A methionine on a short loop between helices of the bacterial cell division protein ZapA marked the site where both chains of an antibody Fv met their target. Beside it, the helices presented a patch of leucines flanked by glutamates. Nothing was measured at the bench: all structures and all effects on binding were computed.

The ZapA sequence was: MNSSHRVKVLGREVHVRSTASPEQVREVEACVNETIVELQESMKAADPQLIAILALLNLAESYLLQSRENSRLERLVQERVSRLISRIDATRKHT

The starting Fv was: VH: EVQLVESGPALVKPTQTLTLTCSFSGFSLRGGAAGISWIRQPPGKALEWLALISIGPNSNYITYSSSLKTRLTISKDTSKSQVVLTMTNMDPVDTATYYCARTFPLQLLGFITVTLWGRGTLVTVSS VL: QPVLTQPPSASGTPGQRVTISCSGSSSNIGSGTVSWYQQVPGTAPKLLIYGDNYRQSGVPDRFSGSKSATSASLAISGLQSEDEADYYCAAPDLSGSTQLVFGGGTKLTVL

Co-folded model of the target and the binder:
């Protein structure tokens, strides 16, 4: 079911129609706005565009770093599964 | 609003392990913009960065000073709003004021800024 | 041997302009952004300049930062007695795992 959501960032409103729950929309909005507030407090610049750029860079880098760790963990799990399969194959016949 | 408070022993004997705790408040735990660094300063000497840990749920990374890496462990407990630094095999040359500090860390892009410093805690290493 | 090199001292009289240099390499200042910190004796440092040339909130506009190639500079115009402090530059070092490196510090005296 599509519903209308209001998302407010840097004093601007965007209206979004989505099947996402209100809680999912609030979570996205909070993540973005809390990142922006931290930057406004910690790296004050008069230019809202610079704050937005730094927020985008911060969120993108966080995504890329997490994506690399997920890929590493996926490889470790696959290697472990492969070793377990090899142990089963080497010991005896399947039952 | 935003606060950083270091705690730990004022005196440590050589070879002992130092454990320092940073209690922080006023940081968003949903945003990705914050990390905590430990930085030290021997009396009358320059600042030396020790370690960085991300504190938001979107980032899970730790970096250490390359020269001290084997002696350092940094960890976080976000439910307690704490970061802990452990430094092994203390020596009198490690006598310094130790700061916990809020850091904005764009590691891949080389944009790293210490945005807020705690008051520091003096740790003396003496036999 | 410090990674970032600063003069150990600098001085000026009230009203003058003073410049503090910070010299690094392609792996730090040449690859990442510079920040500057002021430390009044007996206190914790505070952020003055980030991103090479942006002033932190509450820092007077007589403080400015600049960068060229592998060197950075902090300029203080209209020098005042309360500017007497230690000044540190810092930059990320990207030659291995990223880490923050500091300069040796410059003690500024206001005559």

Binder residues are marked VH or VL and numbered sequentially along each chain, not by an antibody scheme; unmarked residues belong to ZapA. In the starting model, CDR-H1 lay along Glu34 and Glu38, CDR-H3 reached from the loop methionine, Met43, across to Glu61 and Arg68, and VL met the loop and Leu50.

The first variant carried VH Gln107Ile, in CDR-H3, where the glutamine had hydrogen-bonded to Glu61 through its backbone. Predicted affinity was higher, and the substitution was kept. Isoleucine made the same backbone bond and nothing new, so the contacts did not explain the gain.

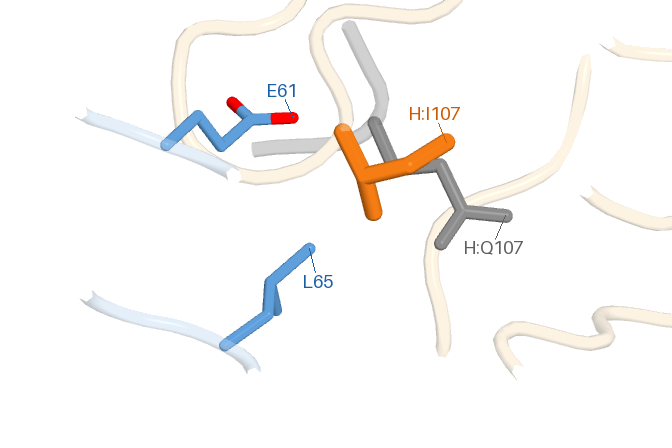
VH Gln107Ile is shown with the old side chain in gray, the new one in orange, and ZapA Glu61 and Leu65 in blue. Here and below, any dashes link polar atoms that lie close in one sampled model; only those that persist from model to model count as bonds in the text.

VH Ser28Arg, VH Gly32Pro and VH Asn60Arg came together. In CDR-H1, the serine had hydrogen-bonded to Glu34 and the glycine backbone to Asn58; the CDR-H2 asparagine had no lasting contact. With higher predicted affinity, this became the best design so far. VH Arg28 lay along Glu34, Val37 and Glu38 and formed a salt bridge with Glu41, while VH Arg60 paired with Glu69. VH Pro32 kept the backbone bond and rested against Thr35, Asn58, Leu59 and Ser62. Nearby, VH Leu29 gained a backbone bond to Glu34, and VH Ala33 left Leu39. Positive charge facing acidic helices and a stiffer, better-packed loop may both have helped, but their shares could not be separated.

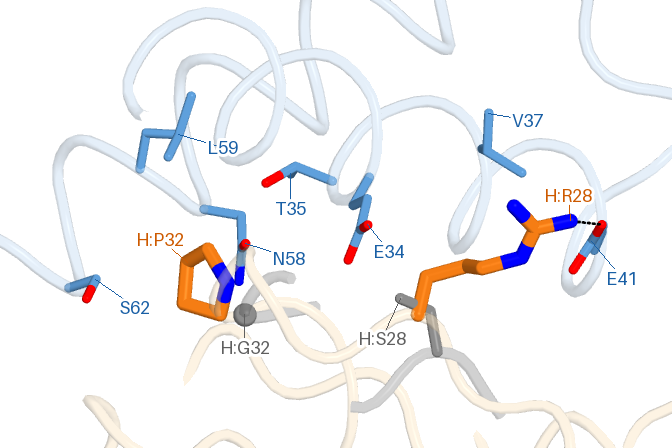
VH Gly32Pro and VH Ser28Arg appear with ZapA Glu34, Thr35, Val37, Glu41, Asn58, Leu59 and Ser62.

VH Asn58Ile replaced a CDR-H2 asparagine that had only grazed Gln66. Predicted affinity stayed about the same, and the substitution was not kept. Isoleucine reached Cys31, but VH Phe104 lost touch with Leu54, so one hydrophobic contact may have been traded for another.

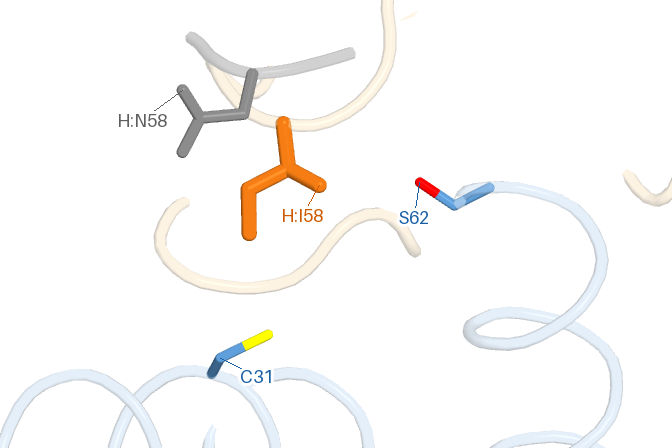
VH Asn58Ile is drawn with ZapA Cys31 and Ser62.

In CDR-H1, VH Arg30Ser removed an arginine that had leaned on Ala30 and Glu34, holding the latter by a salt bridge and a backbone bond. There was little change in predicted affinity, and arginine stayed. Serine preserved the packing and the backbone bond and offered Glu34 a hydrogen bond, which apparently substituted adequately for the charge pair.

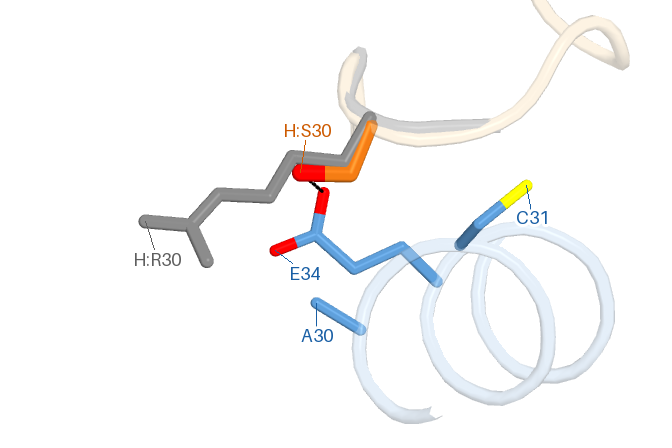
VH Arg30Ser is seen beside ZapA Ala30, Cys31 and Glu34.

Another variant combined VH Ile107Tyr, VL Tyr50Leu and VL Gln56Val. The isoleucine backbone had bonded to Glu61, the framework tyrosine had rested on Met43, and the CDR-L2 glutamine had hydrogen-bonded to the Ser42 backbone. Predicted affinity was far lower, and the set was dropped. VH Tyr107 kept its bond and added packing against Glu61 and Leu65, and VL Leu50 still met Met43, but VL Val56 made no stable contact. Elsewhere, VH Arg102 gained a salt bridge to Glu38, while VH Thr113 left Met43 and VH Leu29 lost its bond. A looser hold around Ser42 and Met43 was a plausible cause, though no single substitution could be blamed.

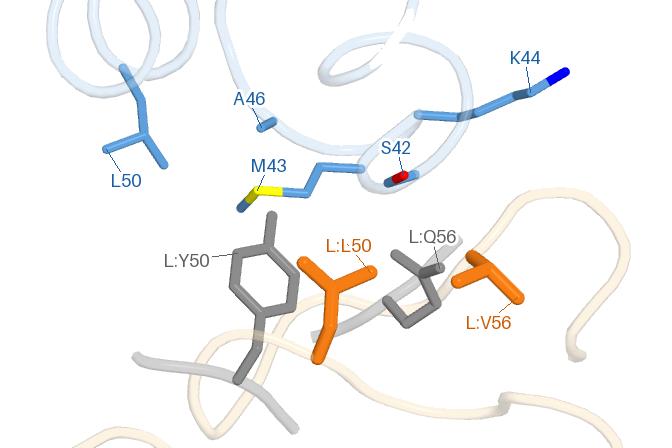
VL Tyr50Leu and VL Gln56Val are shown with ZapA Ser42, Met43, Lys44, Ala46 and Leu50.

VH Arg30Ala, VH Leu108Pro and VH Thr115Ile altered the arginine paired with Glu34, a leucine lying against Glu61, Leu65 and Arg68, and a threonine touching Ser42 and Met43. The leucine also had a backbone bond to Glu61. This variant was discarded with much lower predicted affinity. It could not be placed reliably on ZapA, leaving its contacts unknown. Proline was a reasonable suspect, since it has no backbone NH to donate to a glutamate, but it was not tested alone.

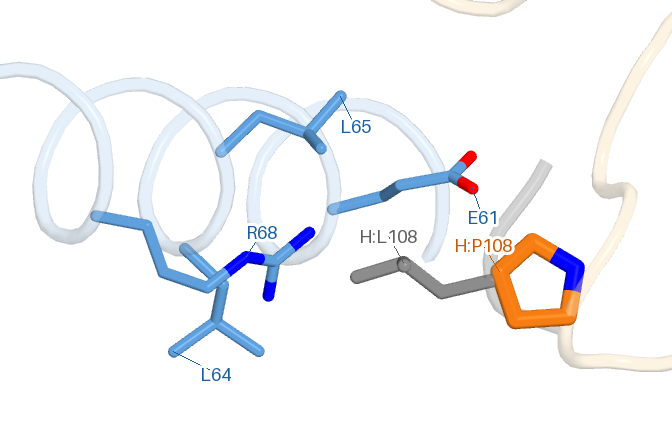
VH Leu108Pro appears with ZapA Glu61, Leu64, Leu65 and Arg68.

Next came VH Ile107Pro, VH Thr115Ala and VL Tyr54Lys, at positions that had contacted Glu61, the Ser42–Met43 pair and Leu50, respectively. Predicted affinity hardly moved, and none was carried forward. Proline lost the backbone bond to Glu61, alanine reached only Ser42, and lysine still lay against Leu50. VH Arg102 exchanged its Ser42 contact for salt bridges with Glu38 and Glu41, perhaps offsetting those losses and some reduced CDR-H1 packing.

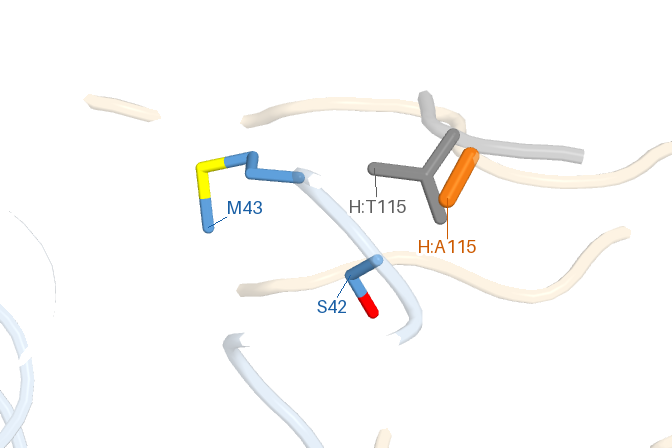
VH Thr115Ala is drawn next to ZapA Ser42 and Met43.

VH Phe104Ala changed a single CDR-H3 residue, whose ring had sat among Leu39, Met43, Leu54 and Asn58. Predicted affinity was far lower, so phenylalanine remained. No dependable model of the complex emerged. The ring probably anchored the loop in the hydrophobic patch between the helices, filling space that a methyl group could not.

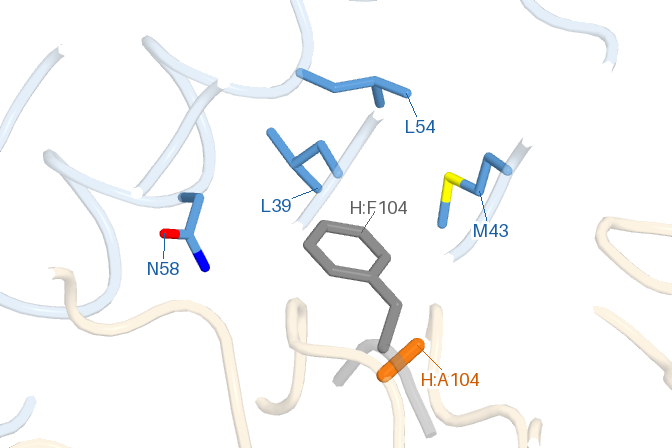
VH Phe104Ala is shown among ZapA Leu39, Met43, Leu54 and Asn58.

VH Leu106Asn was tried with VH Leu108Val and VL Tyr50Val. The first leucine had covered Leu57, Asn58 and Glu61, the second Glu61, Leu65 and Arg68, and the tyrosine Met43. The result was a much lower predicted affinity, and all were set aside. The binding geometry was too uncertain to read. A polar amide and two shorter side chains would probably cover the nonpolar surface less well, although their individual effects were unresolved.

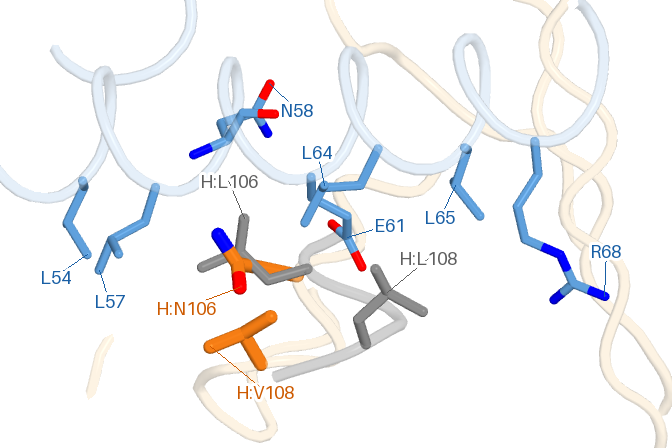
VH Leu106Asn and VH Leu108Val appear with ZapA Leu54, Leu57, Asn58, Glu61, Leu64, Leu65 and Arg68.

VH Arg30Thr, VH Thr113Ser and VL Tyr54Gly replaced the arginine on Ala30 and Glu34, a threonine on Met43 and the tyrosine on Leu50. Predicted affinity came out far lower, and the variant was dropped. VH Thr30 still touched and hydrogen-bonded to Glu34, but VH Ser113 merely brushed Met43 and VL Gly54 lost Leu50. The backbone bonds from VH positions 29 and 30 to Glu34 also disappeared, as did the contact of VH Pro32 with Thr35. Thinner packing around Met43 and Leu50, a less settled CDR-H1, or both could have been responsible.

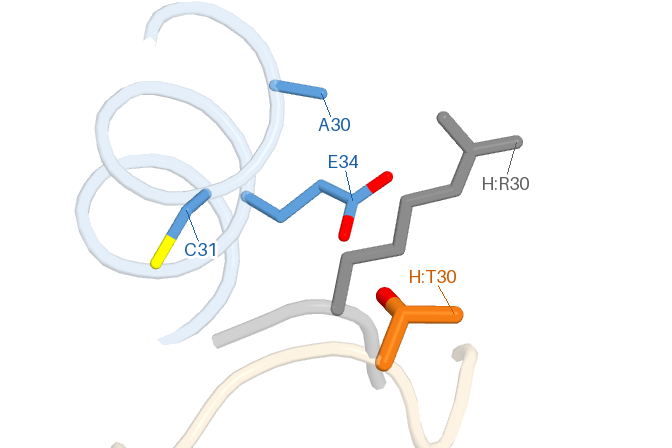
VH Arg30Thr is seen with ZapA Ala30, Cys31 and Glu34.

VH Arg28Val exchanged the arginine that had stretched along Glu34, Val37 and Glu38 to pair with Glu41. Valine gave a lower predicted affinity and was not kept. It only skimmed Glu34 and Glu38, while VH Leu29 lost its backbone bond and VH Pro32 left Thr35. This single substitution supported a contribution from the arginine itself, likely through both its length and its charge.

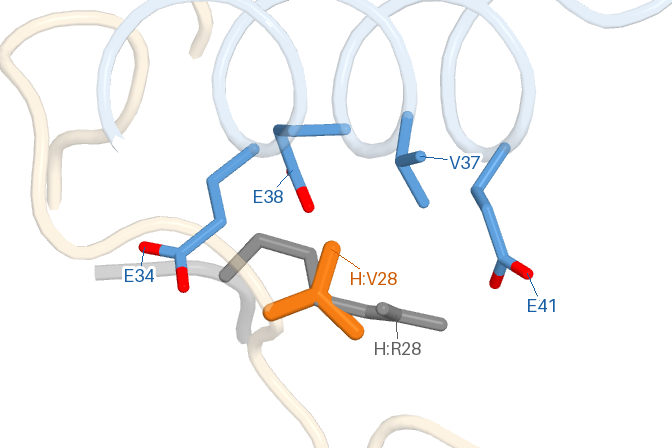
VH Arg28Val is drawn with ZapA Glu34, Val37, Glu38 and Glu41.

In CDR-L2, VL Ser57Thr added a methyl group to a residue resting against Lys44. Predicted affinity was essentially unchanged, and serine stayed. Threonine kept the contact and hydrogen-bonded to the Lys44 backbone, while VH Phe104 lost Leu54. The new bond may have been offset by that loss, or worth little in competition with water.

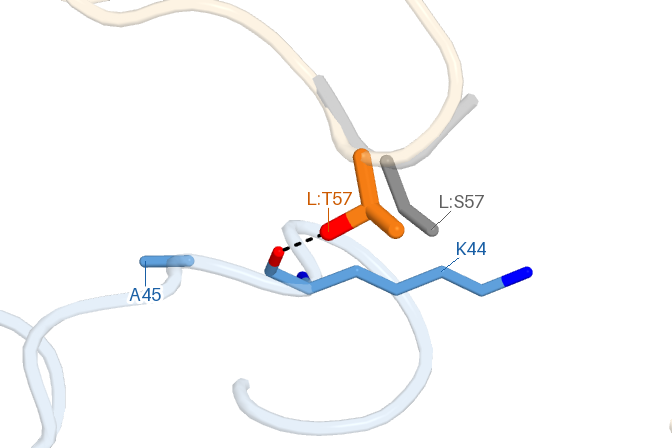
VL Ser57Thr appears beside ZapA Lys44 and Ala45.

VH Gly26Tyr and VH Gly31Tyr were combined with VH Phe104Gln. The first glycine had lightly touched Glu41 and the second Cys31, Glu34 and Thr35; the phenylalanine had occupied the patch around Leu39 and Met43. A far lower predicted affinity ruled the set out, and the Fv had no trustworthy placement. Loss of the ring could have sufficed, judging by the alanine variant, although the bulky tyrosines might also have crowded CDR-H1.

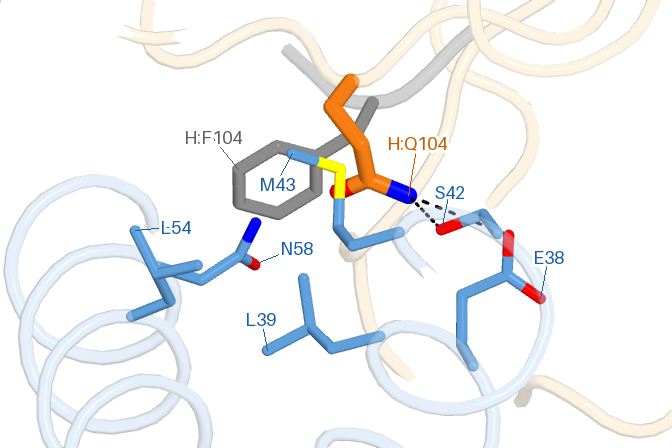
VH Phe104Gln is shown with ZapA Glu38, Leu39, Ser42, Met43, Leu54 and Asn58.

VH Gly35His introduced a side chain at a CDR-H1 position with no persistent target contact. Predicted affinity was higher, making this the best design so far. Histidine did not engage ZapA either, and VH Pro32 lost its contacts with Thr35 and Asn58. The contacts therefore offered no explanation; an effect on loop support within the Fv was only a possibility.

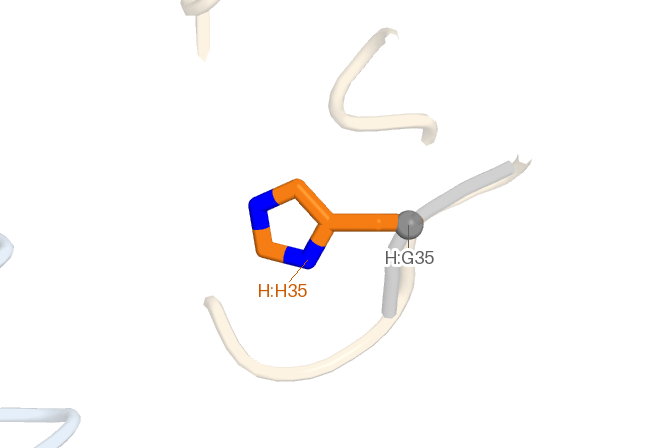
VH Gly35His is shown with no ZapA residue near enough to draw.

VH Ala33Pro, VH Phe104Leu and VH Thr115Ser changed an alanine against Glu38, the ring now contacting Leu39, Met43 and Asn58, and a threonine against Ser42. Predicted affinity was much lower, and none was retained. The modelled complex was too uncertain to assign contacts. Leucine may have been an inadequate replacement for the larger, flat ring, or proline may have distorted CDR-H1; the combination left the cause open.

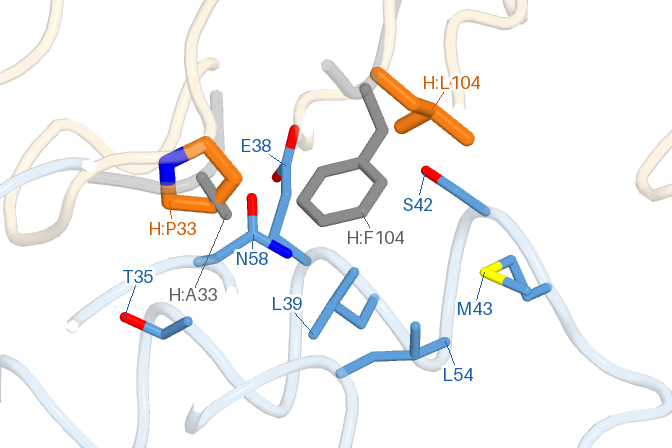
VH Phe104Leu and VH Ala33Pro appear with ZapA Thr35, Glu38, Leu39, Ser42, Met43, Leu54 and Asn58.

VH Pro57Asp put an acid in place of a CDR-H2 proline that had no regular contact with ZapA. It left predicted affinity about level and was not adopted. Aspartate also stayed clear of the target, which may explain why its charge mattered little. VH Pro32 and VH Ala33 gained backbone bonds to Asn58 without evident benefit.

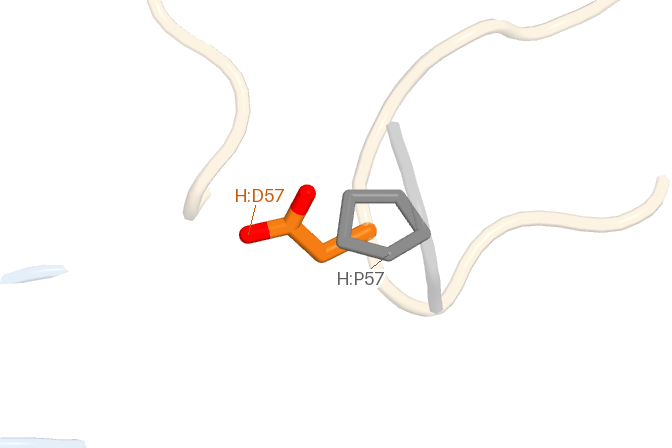
VH Pro57Asp is drawn alone, with no ZapA residue close by.

The best design overall carried VH Ser28Arg, VH Gly32Pro, VH Gly35His, VH Asn60Arg and VH Gln107Ile, with VL unchanged. Its predicted affinity was far higher than that of the starting Fv, and its interface was modelled with moderate confidence.

Its sequence was: VH: EVQLVESGPALVKPTQTLTLTCSFSGFRLRGPAAHISWIRQPPGKALEWLALISIGPNSRYITYSSSLKTRLTISKDTSKSQVVLTMTNMDPVDTATYYCARTFPLILLGFITVTLWGRGTLVTVSS VL: QPVLTQPPSASGTPGQRVTISCSGSSSNIGSGTVSWYQQVPGTAPKLLIYGDNYRQSGVPDRFSGSKSATSASLAISGLQSEDEADYYCAAPDLSGSTQLVFGGGTKLTVL

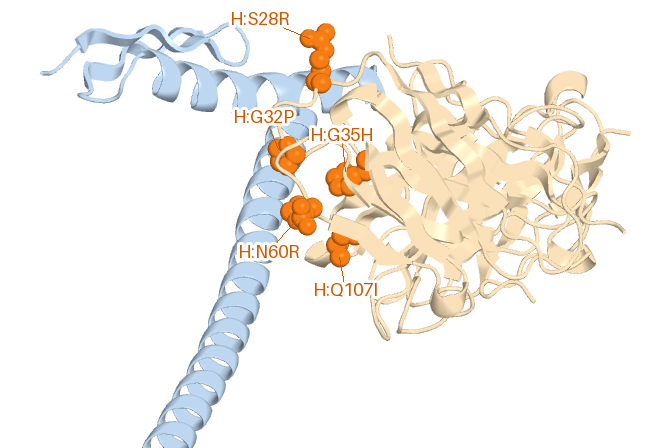
The whole final complex shows ZapA in pale blue and the Fv in pale orange, with side chains that differ from the start as orange spheres.

Against ZapA, the predictions favored a hydrophobic center with hydrogen-bond donors and positive charge facing the surrounding glutamates. The clearest preferences, each backed by a single substitution, were phenylalanine at VH 104, against Leu39 and Met43, and a long, basic side chain at VH 28, reaching Glu41. Combined variants suggested, less firmly, keeping leucines at VH 106 and VH 108, the latter's backbone bond to Glu61, proline at VH 32, substantial side chains at VL 50 and VL 54, and a donor at VL 56 for the Ser42 backbone. VH Ile107 and VH His35 were favored for reasons the contacts did not reveal. VH 30 accepted either arginine or serine opposite Glu34, and the value of VH Arg60 remained uncertain, as its salt bridge was absent from the final model. The predictions argued against replacing the central ring, shortening VH Arg28 or trimming several packing residues at once, and they gave little reward for an extra contact at the rim.